A nanobody against the SMI1-KNR4 cell-wall protein from Lentzea

The surface this nanobody covers on the Lentzea SMI1-KNR4 cell-wall protein is made of a helical face and a neighbouring stretch of strands and loops. It mixes exposed hydrophobic side chains with amides and several acidic residues.

Target sequence: MDLVDTWRALLGDVGKPAPQVDWAAVEAELGTALPADYRVLAENYPGLDIGQFLSVFHPVSSGPDEFSLREFAEQTLGNLRKLREDVPGLIPHPLHPEPGGVLPWGVTDNNDFLCWLRKGEPDEWPVVVTSVHEWWVHEGNMQSFLVGVLKREIVCPLFPDDFPDEDVVVESV

Starting nanobody (VHH): QVQLVETGGGLVQPGGSLRLSCTASGFTLVILDTTWYRQAPGKQRELVAVIRAFNGRTNYTDSVRGRFTISRDNTKNMVYLQMNSLKPEDTAVYYCNVPNLGSWGQGTQVTVSS

This is the structural model for those sequences.
């Protein structure tokens, strides 16, 4: 099953078209290429709210109350840098744009951050989930993480026991 | 730890209004889910309102729905709680918090008395 078929089977129809993405501009502004699974997601879906808990940011914001991927990542990294300065040893990974740094792409209602760990080629980047006091690595890409979590095939220890519901709702922004 | 500052409390008559404010110095608050709680004397702290980081969607406990409005101003890095049609049962210390990252501040006292 290819990337788009897997996303469609997992997420369904959210009733809103994906904004067009200028990938050259997005990747230049972030200073890195992005994984194919995320690019296919963003070409087919807007920003997502999964089960009213897990948010996935899109490269193009829909309005003043929505952050783009870049805006969310920059603000989150700024906060993480401040925490790293204030509490040495708290952050066990480099922070983008540092080599091998985490690059945030999502957040939960508990303020867990979902990040790529930029080790190796973009398509091989694992996912890191963090509440900052806890850090957990999924040894797979973003699509395998979301499939695994939403089908209850993997357990993210930072997520509550009741996520996802059996009939999880995926909504657009 | 992130230090949050609540302001805007006071003494008002029933039916009155107040606007509470929440901010954090040197920390971007508005990219995070922000929650207002309240605690009346001798009672447990209870959730009042939530604003979601991603899409700005809001949720309220039943006793305040239709009377209170949570909002944010991204340019000012502020989260607000507009409280209208205040009742004596709204009397409490009000706190804002950012789950996982924030520490509880001193809060701001709201007193609704005839």
């Amino acid at each position: 099953m290819d990337l788009v078929d897997t996303w469609r089977a997992l997420l369904g129809d959210v009733g809103k078209p994906a904004p067009q993405v200028d990938w050259a501009a997005v990747e230049a502004e972030l200073g890195t290429a992005l994984p194919a699974d995320y690019r296919v997601l963003a070409e087919n879906y807007p920003g997502l709210d999964i089960g009213q808990f897990l948010s996935v940011f899109h490269p193009v914001s829909s309005g003043p109350d929505e952050f783009s991927l870049r805006e969310f990542a920059e603000q989150t990294l700024g906060n993480l840098r401040k925490l790293r300065e204030d509490v040495p040893g708290l952050i066990p990974h480099p922070l983008h744009p540092e080599p091998g740094g985490v690059l945030p792409w999502g957040v939960t209602d508990n303020n867990d951050f979902l990040c790529w760990l930029r080790k190796g080629e973009p398509d091989e980047w694992p996912v890191v989930v963090t509440s900052v006091h806890e850090w957990w690595v999924h040894e797979g890409n973003m699509q395998s993480f979301l499939v695994g979590v939403l089908k209850r095939e993997i357990v993210c220890p930072l997520f509550p026991d009741d996520f996802p519901d059996e009939d999880v709702v995926v909504e657009s922004v | 730890q992130v230090q949050l500052v609540e302001t805007g409390g006071g003494l008002v008559q029933p039916g009155g209004s107040l606007r509470l404010s929440c901010t954090a110095s040197g920390f971007t608050l508005v990219i995070l889910d922000t929650t207002w709680y309240r605690q009346a004397p001798g009672k447990q702290r209870e959730l009042v309102a939530v604003i979601r980081a991603f899409n700005g969607r809001t949720n309220y406990t039943d006793s305040v729905r239709g009377r209170f409005t949570i909002s944010r101003d991204n340019t000012k890095n502020m989260v607000y709680l507009q409280m209208n049609s205040l009742k004596p049962e709204d009397t409490a210390v009000y706190y804002c918090n950012v789950p996982n990252l924030g520490s509880w501040g001193q809060g701001t006292q709201v007193t609704v008395s005839s």

Numbering runs sequentially along each chain, without any antibody scheme. All structures and binding changes here come from a model's assessment of each variant's interface, so they are computed rather than measured.

In the starting model, the binder's CDR1 lies along the helical face, with F27, T28 and I31 against target residues from F67 to L83. Its L32 and D33 join CDR3 at the target's D109 to F113 segment. CDR2 sets F54 on a patch around the target's F57 and V173, while the binder's R52 and R57 pair with target carboxylates. Each mutant is a single edit of the running best, initially this design, and is compared with it. Edits always refer to binder positions.

Mutant 1. Introduced into the starting design, F54→L produces a predicted gain in binding. The phenylalanine in CDR2 lies against target G47, L48, S55, V56, F57 and V173. Leucine keeps only S55, F57 and V173, and the binder's adjacent N55 trades its hydrogen bond to target D49 for contact with V173. Touching less of the target does not obviously explain a gain, though a smaller, more flexible hydrophobic group may settle into this patch more easily than a ring. L54 is carried forward.

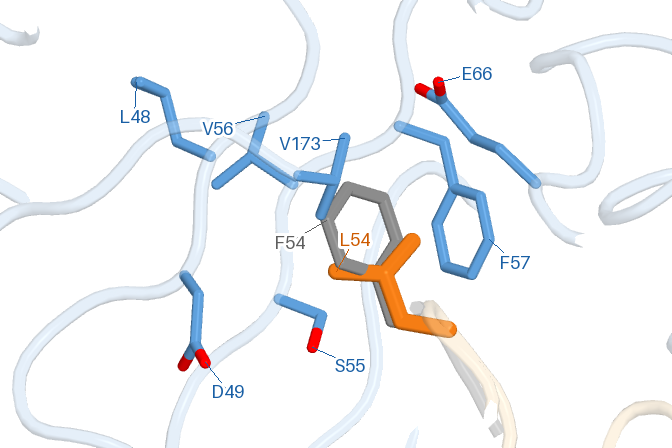
F54→L beside target S55, F57 and V173, with the old side chain in gray, the new one in orange and target residues in blue, as in all the close-ups. Only one of the repeated predictions is pictured each time, with dashes for its possible hydrogen bonds; a bond that most other predictions lack is treated as absent in the text.

Mutant 2. For L101→S, predicted binding goes down. This CDR3 leucine rests on target N111, F113 and V132, whereas serine makes no lasting contact. F113 and V132 offer a nonpolar surface, and a short hydroxyl side chain probably has neither the reach nor the character to cover it. The running best keeps L101.

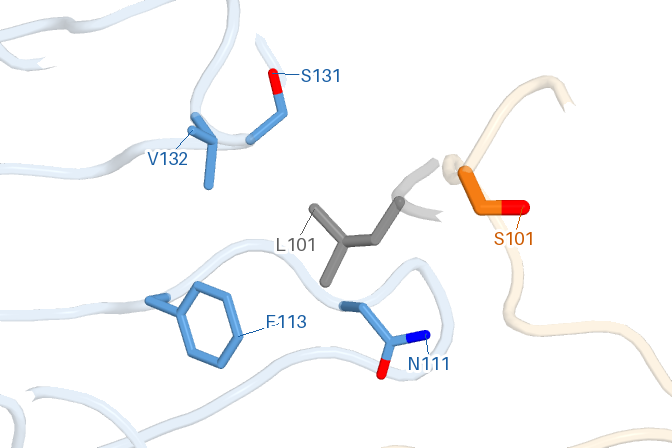
L101→S with target N111, F113 and V132.

Mutant 3. F27→N yields a much looser binder in the prediction. The CDR1 phenylalanine lies on N79 and L83 of the target's helical face. With asparagine, the model cannot place the nanobody with confidence, so there are no reliable new contacts to describe. Presumably a small polar amide is a poor replacement for a ring that covers an exposed leucine. F27 stays.

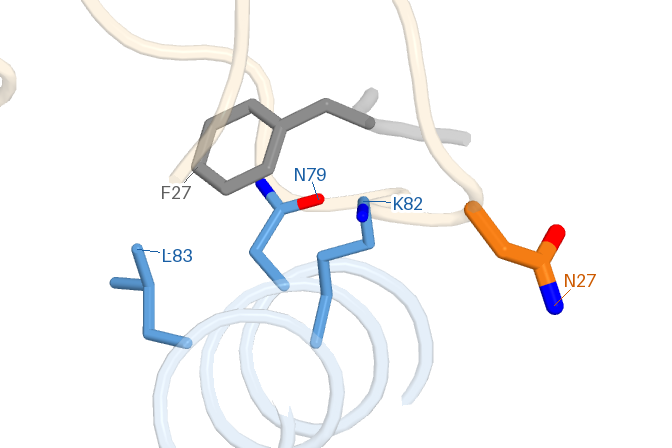
F27→N near target N79, K82 and L83, with the mutant laid onto the earlier design's pose.

Mutant 4. Placed in the running best, L32→S produces a predicted loss of binding. Leucine in this CDR1 position sits against target N111 and F113, which serine only grazes. The binder's F27 also loses its contact with target L83. This suggests that L32 both covers part of the F113 ring and helps hold the rest of CDR1 in position. The edit is dropped.

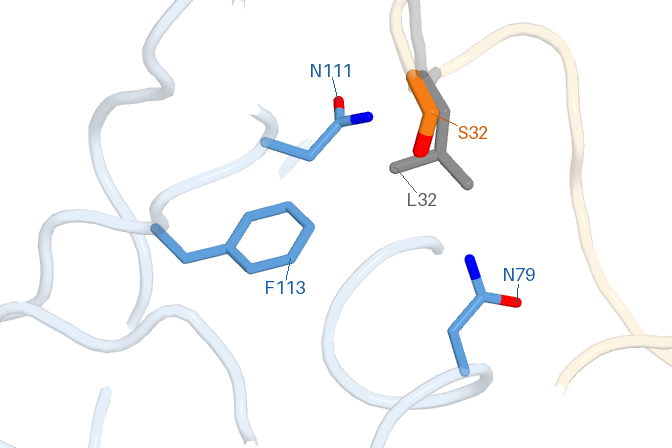
L32→S with target N79, N111 and F113.

Mutant 5. With I31→F, computed binding stays about level. The CDR1 isoleucine contacts target F67 and Q75, and phenylalanine retains both while extending to E71 and F72. There is evidently room for a ring beside these target aromatics, but the wider contact brings no clear benefit. The running best retains I31.

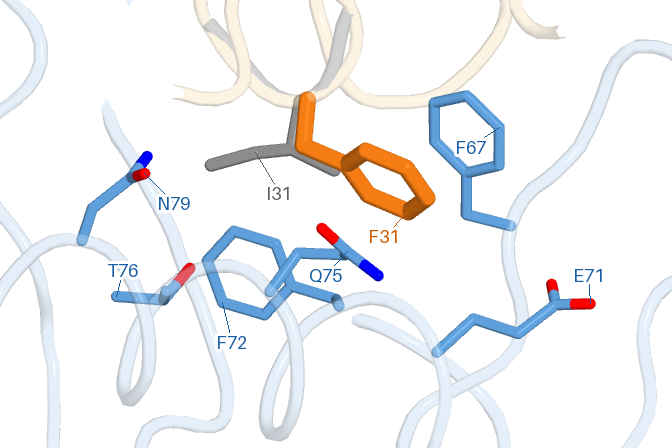
I31→F among target F67, E71, F72 and Q75.

Mutant 6. T28→Q gives a binder that is predicted to be looser. Threonine, in CDR1, leans on target Q75 and hydrogen-bonds to N79 through its backbone, and glutamine does the same. The contacts therefore do not explain the decline. A long, flexible side chain may cost something to order while adding nothing, but that is a guess. T28 is kept.

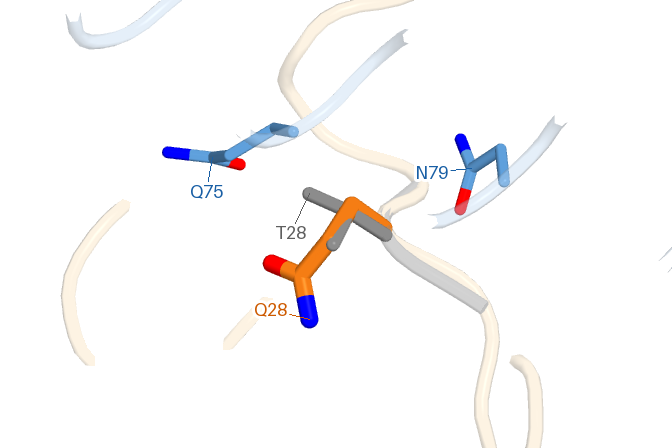
T28→Q beside target Q75 and N79.

Mutant 7. Introducing V98→N produces a large loss in predicted binding. Both valine and asparagine at this CDR3 position only brush target N111, and the changes appear further along the loop. The binder's P99 loses its backbone hydrogen bond to N111, and L101 comes off target F113 and V132. The likely reading is that valine supports the shape of CDR3, so its neighbours depend on it to reach the target. V98 remains.

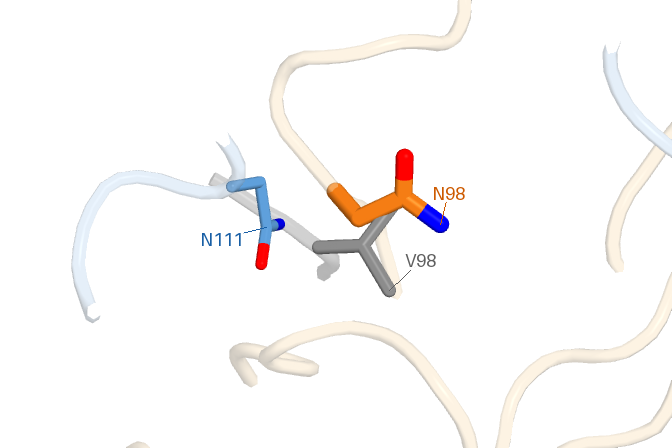
V98→N near target N111.

Mutant 8. For L101→P, the predicted direction is downward. Proline keeps target V132 and picks up L83, but gives up leucine's contacts with N111 and F113. Around it, the binder's N100 gains contact with target N111 and S131, P99 loses its backbone bond to N111, and D33 is no longer close to the like charge of target D109. Proline is nonpolar, but its ring restricts the backbone and seems to rearrange the loop while leaving F113 less covered. The edit is not kept.

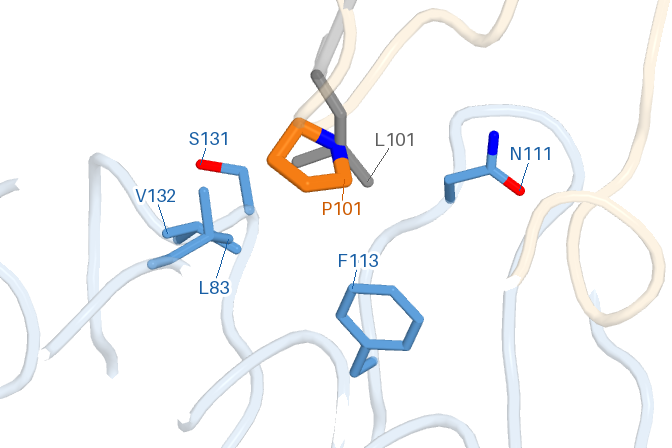
L101→P with target L83, N111, F113 and V132.

Mutant 9. L101→T, applied to the running best, yields a far looser modelled binder. The contacts leucine makes with target N111, F113 and V132 disappear, threonine finds no steady replacement, and the nanobody shifts on the target. Like serine, it is probably too short and polar for this spot. Its branching close to the backbone may also disturb the loop, which could account for the size of the loss. Leucine stays.

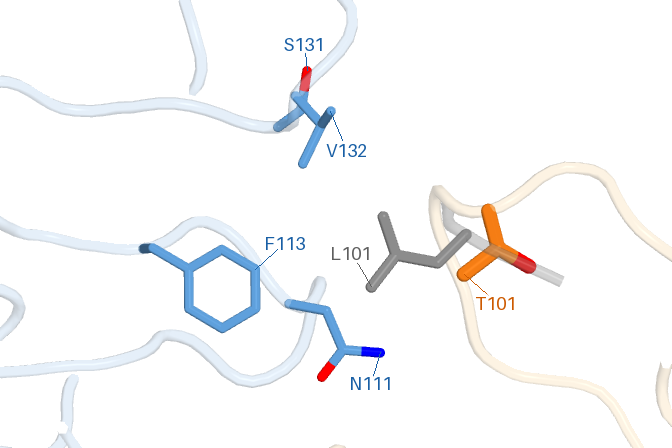
L101→T with target N111, F113 and V132.

Mutant 10. In the running best, F27→Y produces a gain in predicted binding. Tyrosine keeps the ring's contacts with target N79 and L83, adds K82, and forms a hydrogen bond to D86. These residues line one side of a helix, so the ring can lie along it while the hydroxyl reaches the carboxylate a turn further on. Adding a polar tip without giving up the aromatic surface plausibly explains the gain. Y27 joins L54 in the running best.

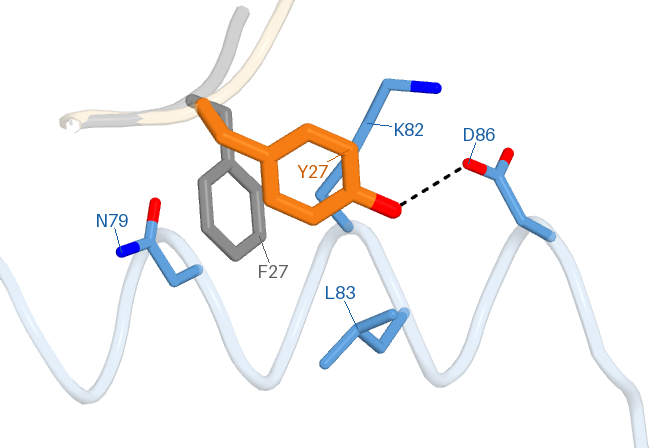
F27→Y along target N79, K82, L83 and D86.

Mutant 11. With L54→R, predicted binding falls sharply. Leucine here contacts target S55, F57 and V173, and in the running best its backbone also hydrogen-bonds to that of F67. Arginine keeps only S55 and F57. Elsewhere, the binder's R57 loses its salt bridge to target E171, D33 comes away from D109, and framework R72 from F67. Despite the acidic residues nearby, a long, charged side chain seems to fit this partly hydrophobic patch badly, and it may also repel the binder's own R52 and R57. L54 is retained.

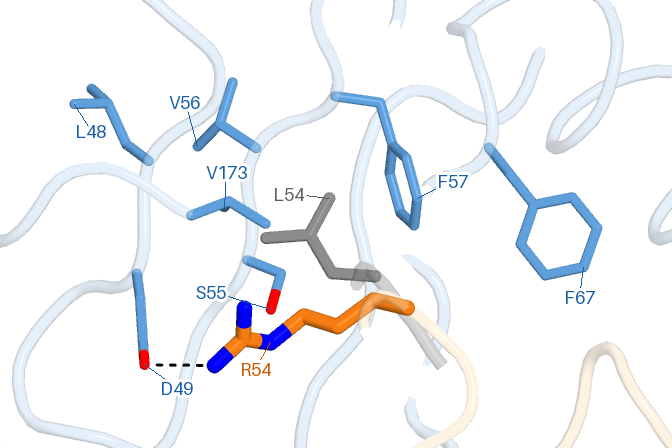
L54→R beside target S55, F57, F67 and V173.

Mutant 12. D33→N yields a much tighter binder in the prediction. The CDR1 aspartate sits against target D109, one negative charge beside another, and bonds to N111 through its backbone. Asparagine preserves both contacts and adds hydrogen bonds to the backbone of target T108 and to N111. The binder's L101 loses its contact with N111, but the balance is still favorable. The amide is nearly the same size as the carboxylate, yet is neutral and can donate hydrogen bonds, so it probably relieves repulsion and satisfies polar partners at once. N33 is carried forward with Y27 and L54.

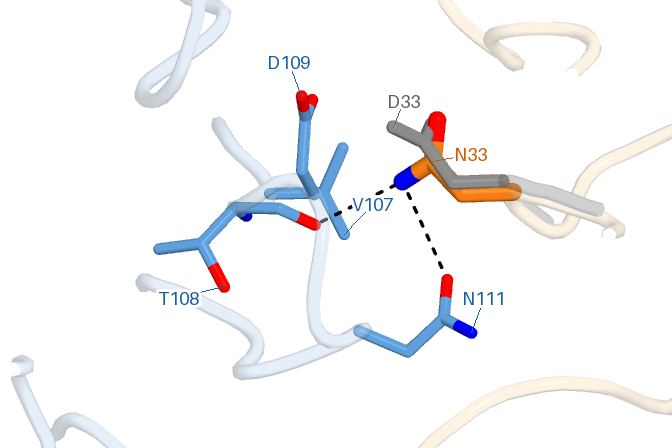
D33→N against target T108, D109 and N111.

Mutant 13. Introduced into this new running best, Y27→A produces a predicted loss of binding. Alanine just skims target N79, giving up tyrosine's contacts with K82 and L83 and its hydrogen bond to D86. The binder's L101 regains contact with target N111, which does not make up the difference. A methyl group appears simply too small to span the helical face. Y27 stays.

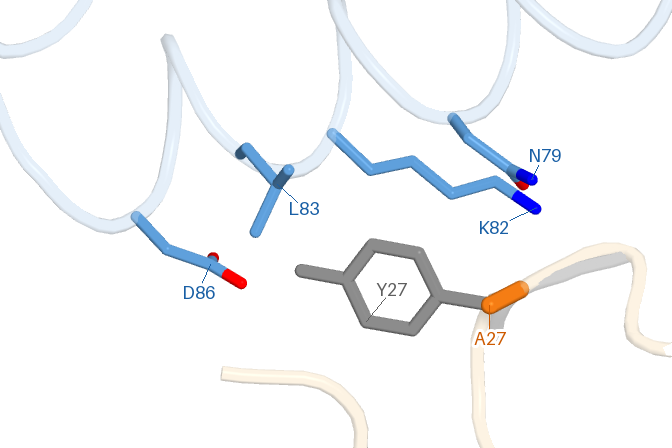
Y27→A with target N79, K82, L83 and D86.

Mutant 14. For L101→Q, computed binding moves downward. Glutamine is long enough to reach the target, touching N111 and hydrogen-bonding to the backbones of N111 and S131, but it leaves leucine's partners F113 and V132. New hydrogen bonds apparently do not repay that lost hydrophobic contact. Serine, proline, threonine and glutamine all lose touch with F113, and all fare worse than leucine, which is kept.

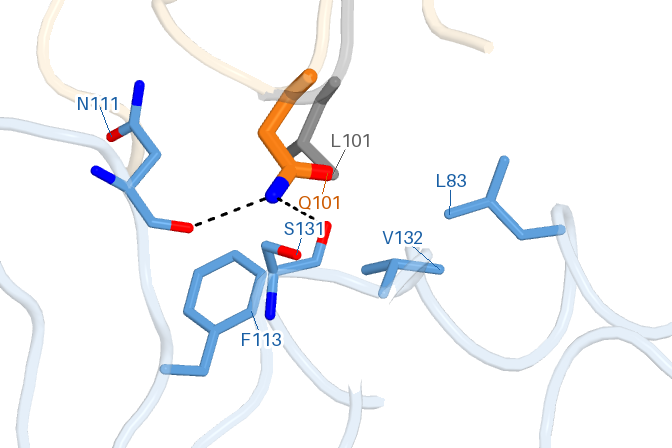
L101→Q among target N111, F113, S131 and V132.

Mutant 15. R57→E gives a binder predicted to be about equivalent to the running best. The CDR2 arginine forms salt bridges with target D49 and E171, while glutamate loses them and puts a negative charge near D49. The contacts would suggest a penalty, so they do not explain this result. Possibly these charges are exposed enough for water to screen them. With no clear gain, R57 remains.

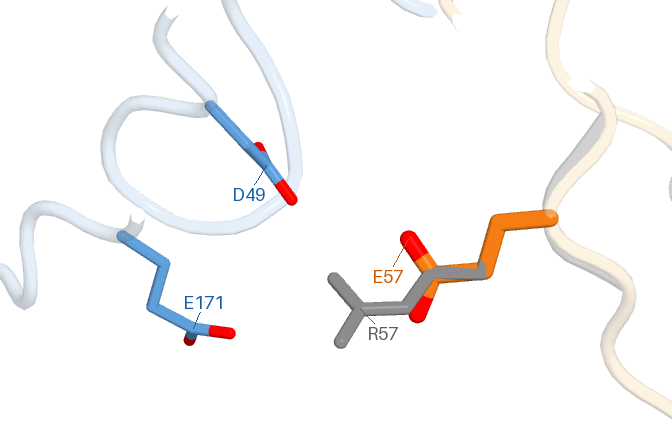
R57→E near target D49 and E171.

Mutant 16. Placed in the running best, T28→H produces essentially no net change in predicted binding. Histidine keeps threonine's contact with target Q75 and the backbone hydrogen bond to N79, and also leans on N79. That bond survives with each side chain tried here, as a main-chain interaction can. Since histidine is tolerated, bulk alone cannot explain the earlier loss with glutamine. T28 is retained.

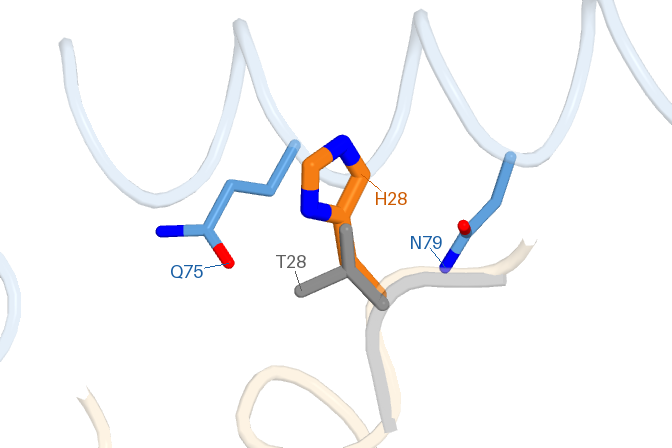
T28→H beside target Q75 and N79.

Mutant 17. With Y27→E, predicted binding drops steeply. Glutamate makes only glancing contact with target N79, K82 and L83, and the hydrogen bond to D86 is gone. The binder's T28 also loses target Q75, I31 loses F72, and framework N74 loses F67, although R57 gains a hydrogen bond to the backbone of S172. A carboxylate is probably unwelcome over L83 and near D86, even with K82 close by. Both glutamate and asparagine cause larger losses than alanine, each against its own running best, hinting that a polar group without a ring costs more than an empty space. Y27 is kept.

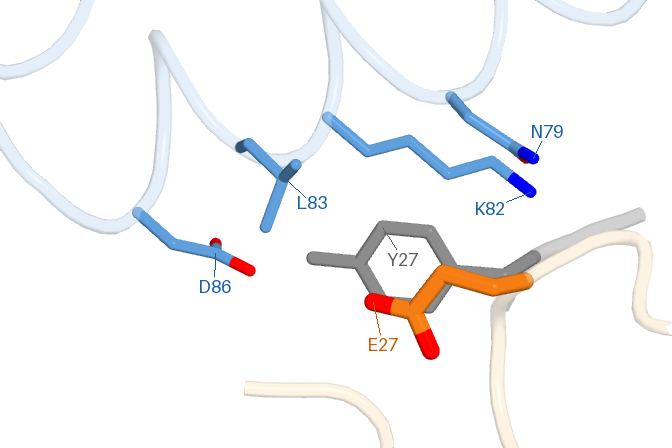
Y27→E with target N79, K82, L83 and D86.

Mutant 18. V98→G yields a looser binder in the model. Glycine, like valine, has only marginal contact with target N111. The losses again lie elsewhere: the binder's N100 comes off target N110, I31 off F72, and Y27 loses its hydrogen bond to D86. Together with the asparagine mutant, this suggests that valine steadies the binding loops from within the nanobody. The edit is discarded.

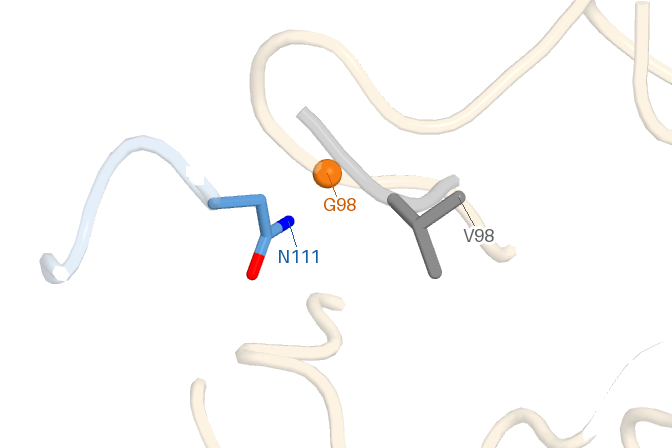
V98→G near target N111.

The best design overall is mutant 12, which carries F27→Y/D33→N/F54→L. It is predicted to bind far better than the starting nanobody, and its modelled interface is confident.

Final sequence: QVQLVETGGGLVQPGGSLRLSCTASGYTLVILNTTWYRQAPGKQRELVAVIRALNGRTNYTDSVRGRFTISRDNTKNMVYLQMNSLKPEDTAVYYCNVPNLGSWGQGTQVTVSS

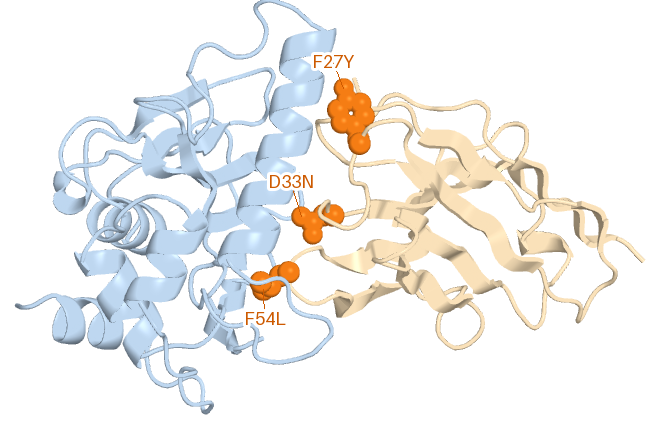
The whole final complex, with the target in pale blue, the binder in pale orange and the side chains that differ from the start as orange spheres.

For this target, the predictions favor an aromatic residue at binder position 27, preferably tyrosine, which covers target N79, K82 and L83 and reaches D86. At binder position 33 they favor a neutral amide that can hydrogen-bond to target T108 and N111 without setting a negative charge against D109. Leucine is the preferred choice among those tried at binder positions 32 and 101, which both contact target F113, and at 54, on the patch around target F57 and V173. Valine at binder position 98 is also worth preserving, apparently for loop support.

There is more latitude at binder position 31, which accepts phenylalanine, and at 57, which accepts a charge reversal. Position 28 takes histidine but does less well with glutamine. The predictions argue against small or ringless polar residues at 27, serine at 32, arginine at 54, asparagine or glycine at 98, and polar residues or proline at 101. Extra contacts alone are no assurance of a predicted gain, and the polar ones that accompany gains here are added while the hydrophobic parts of the target stay covered.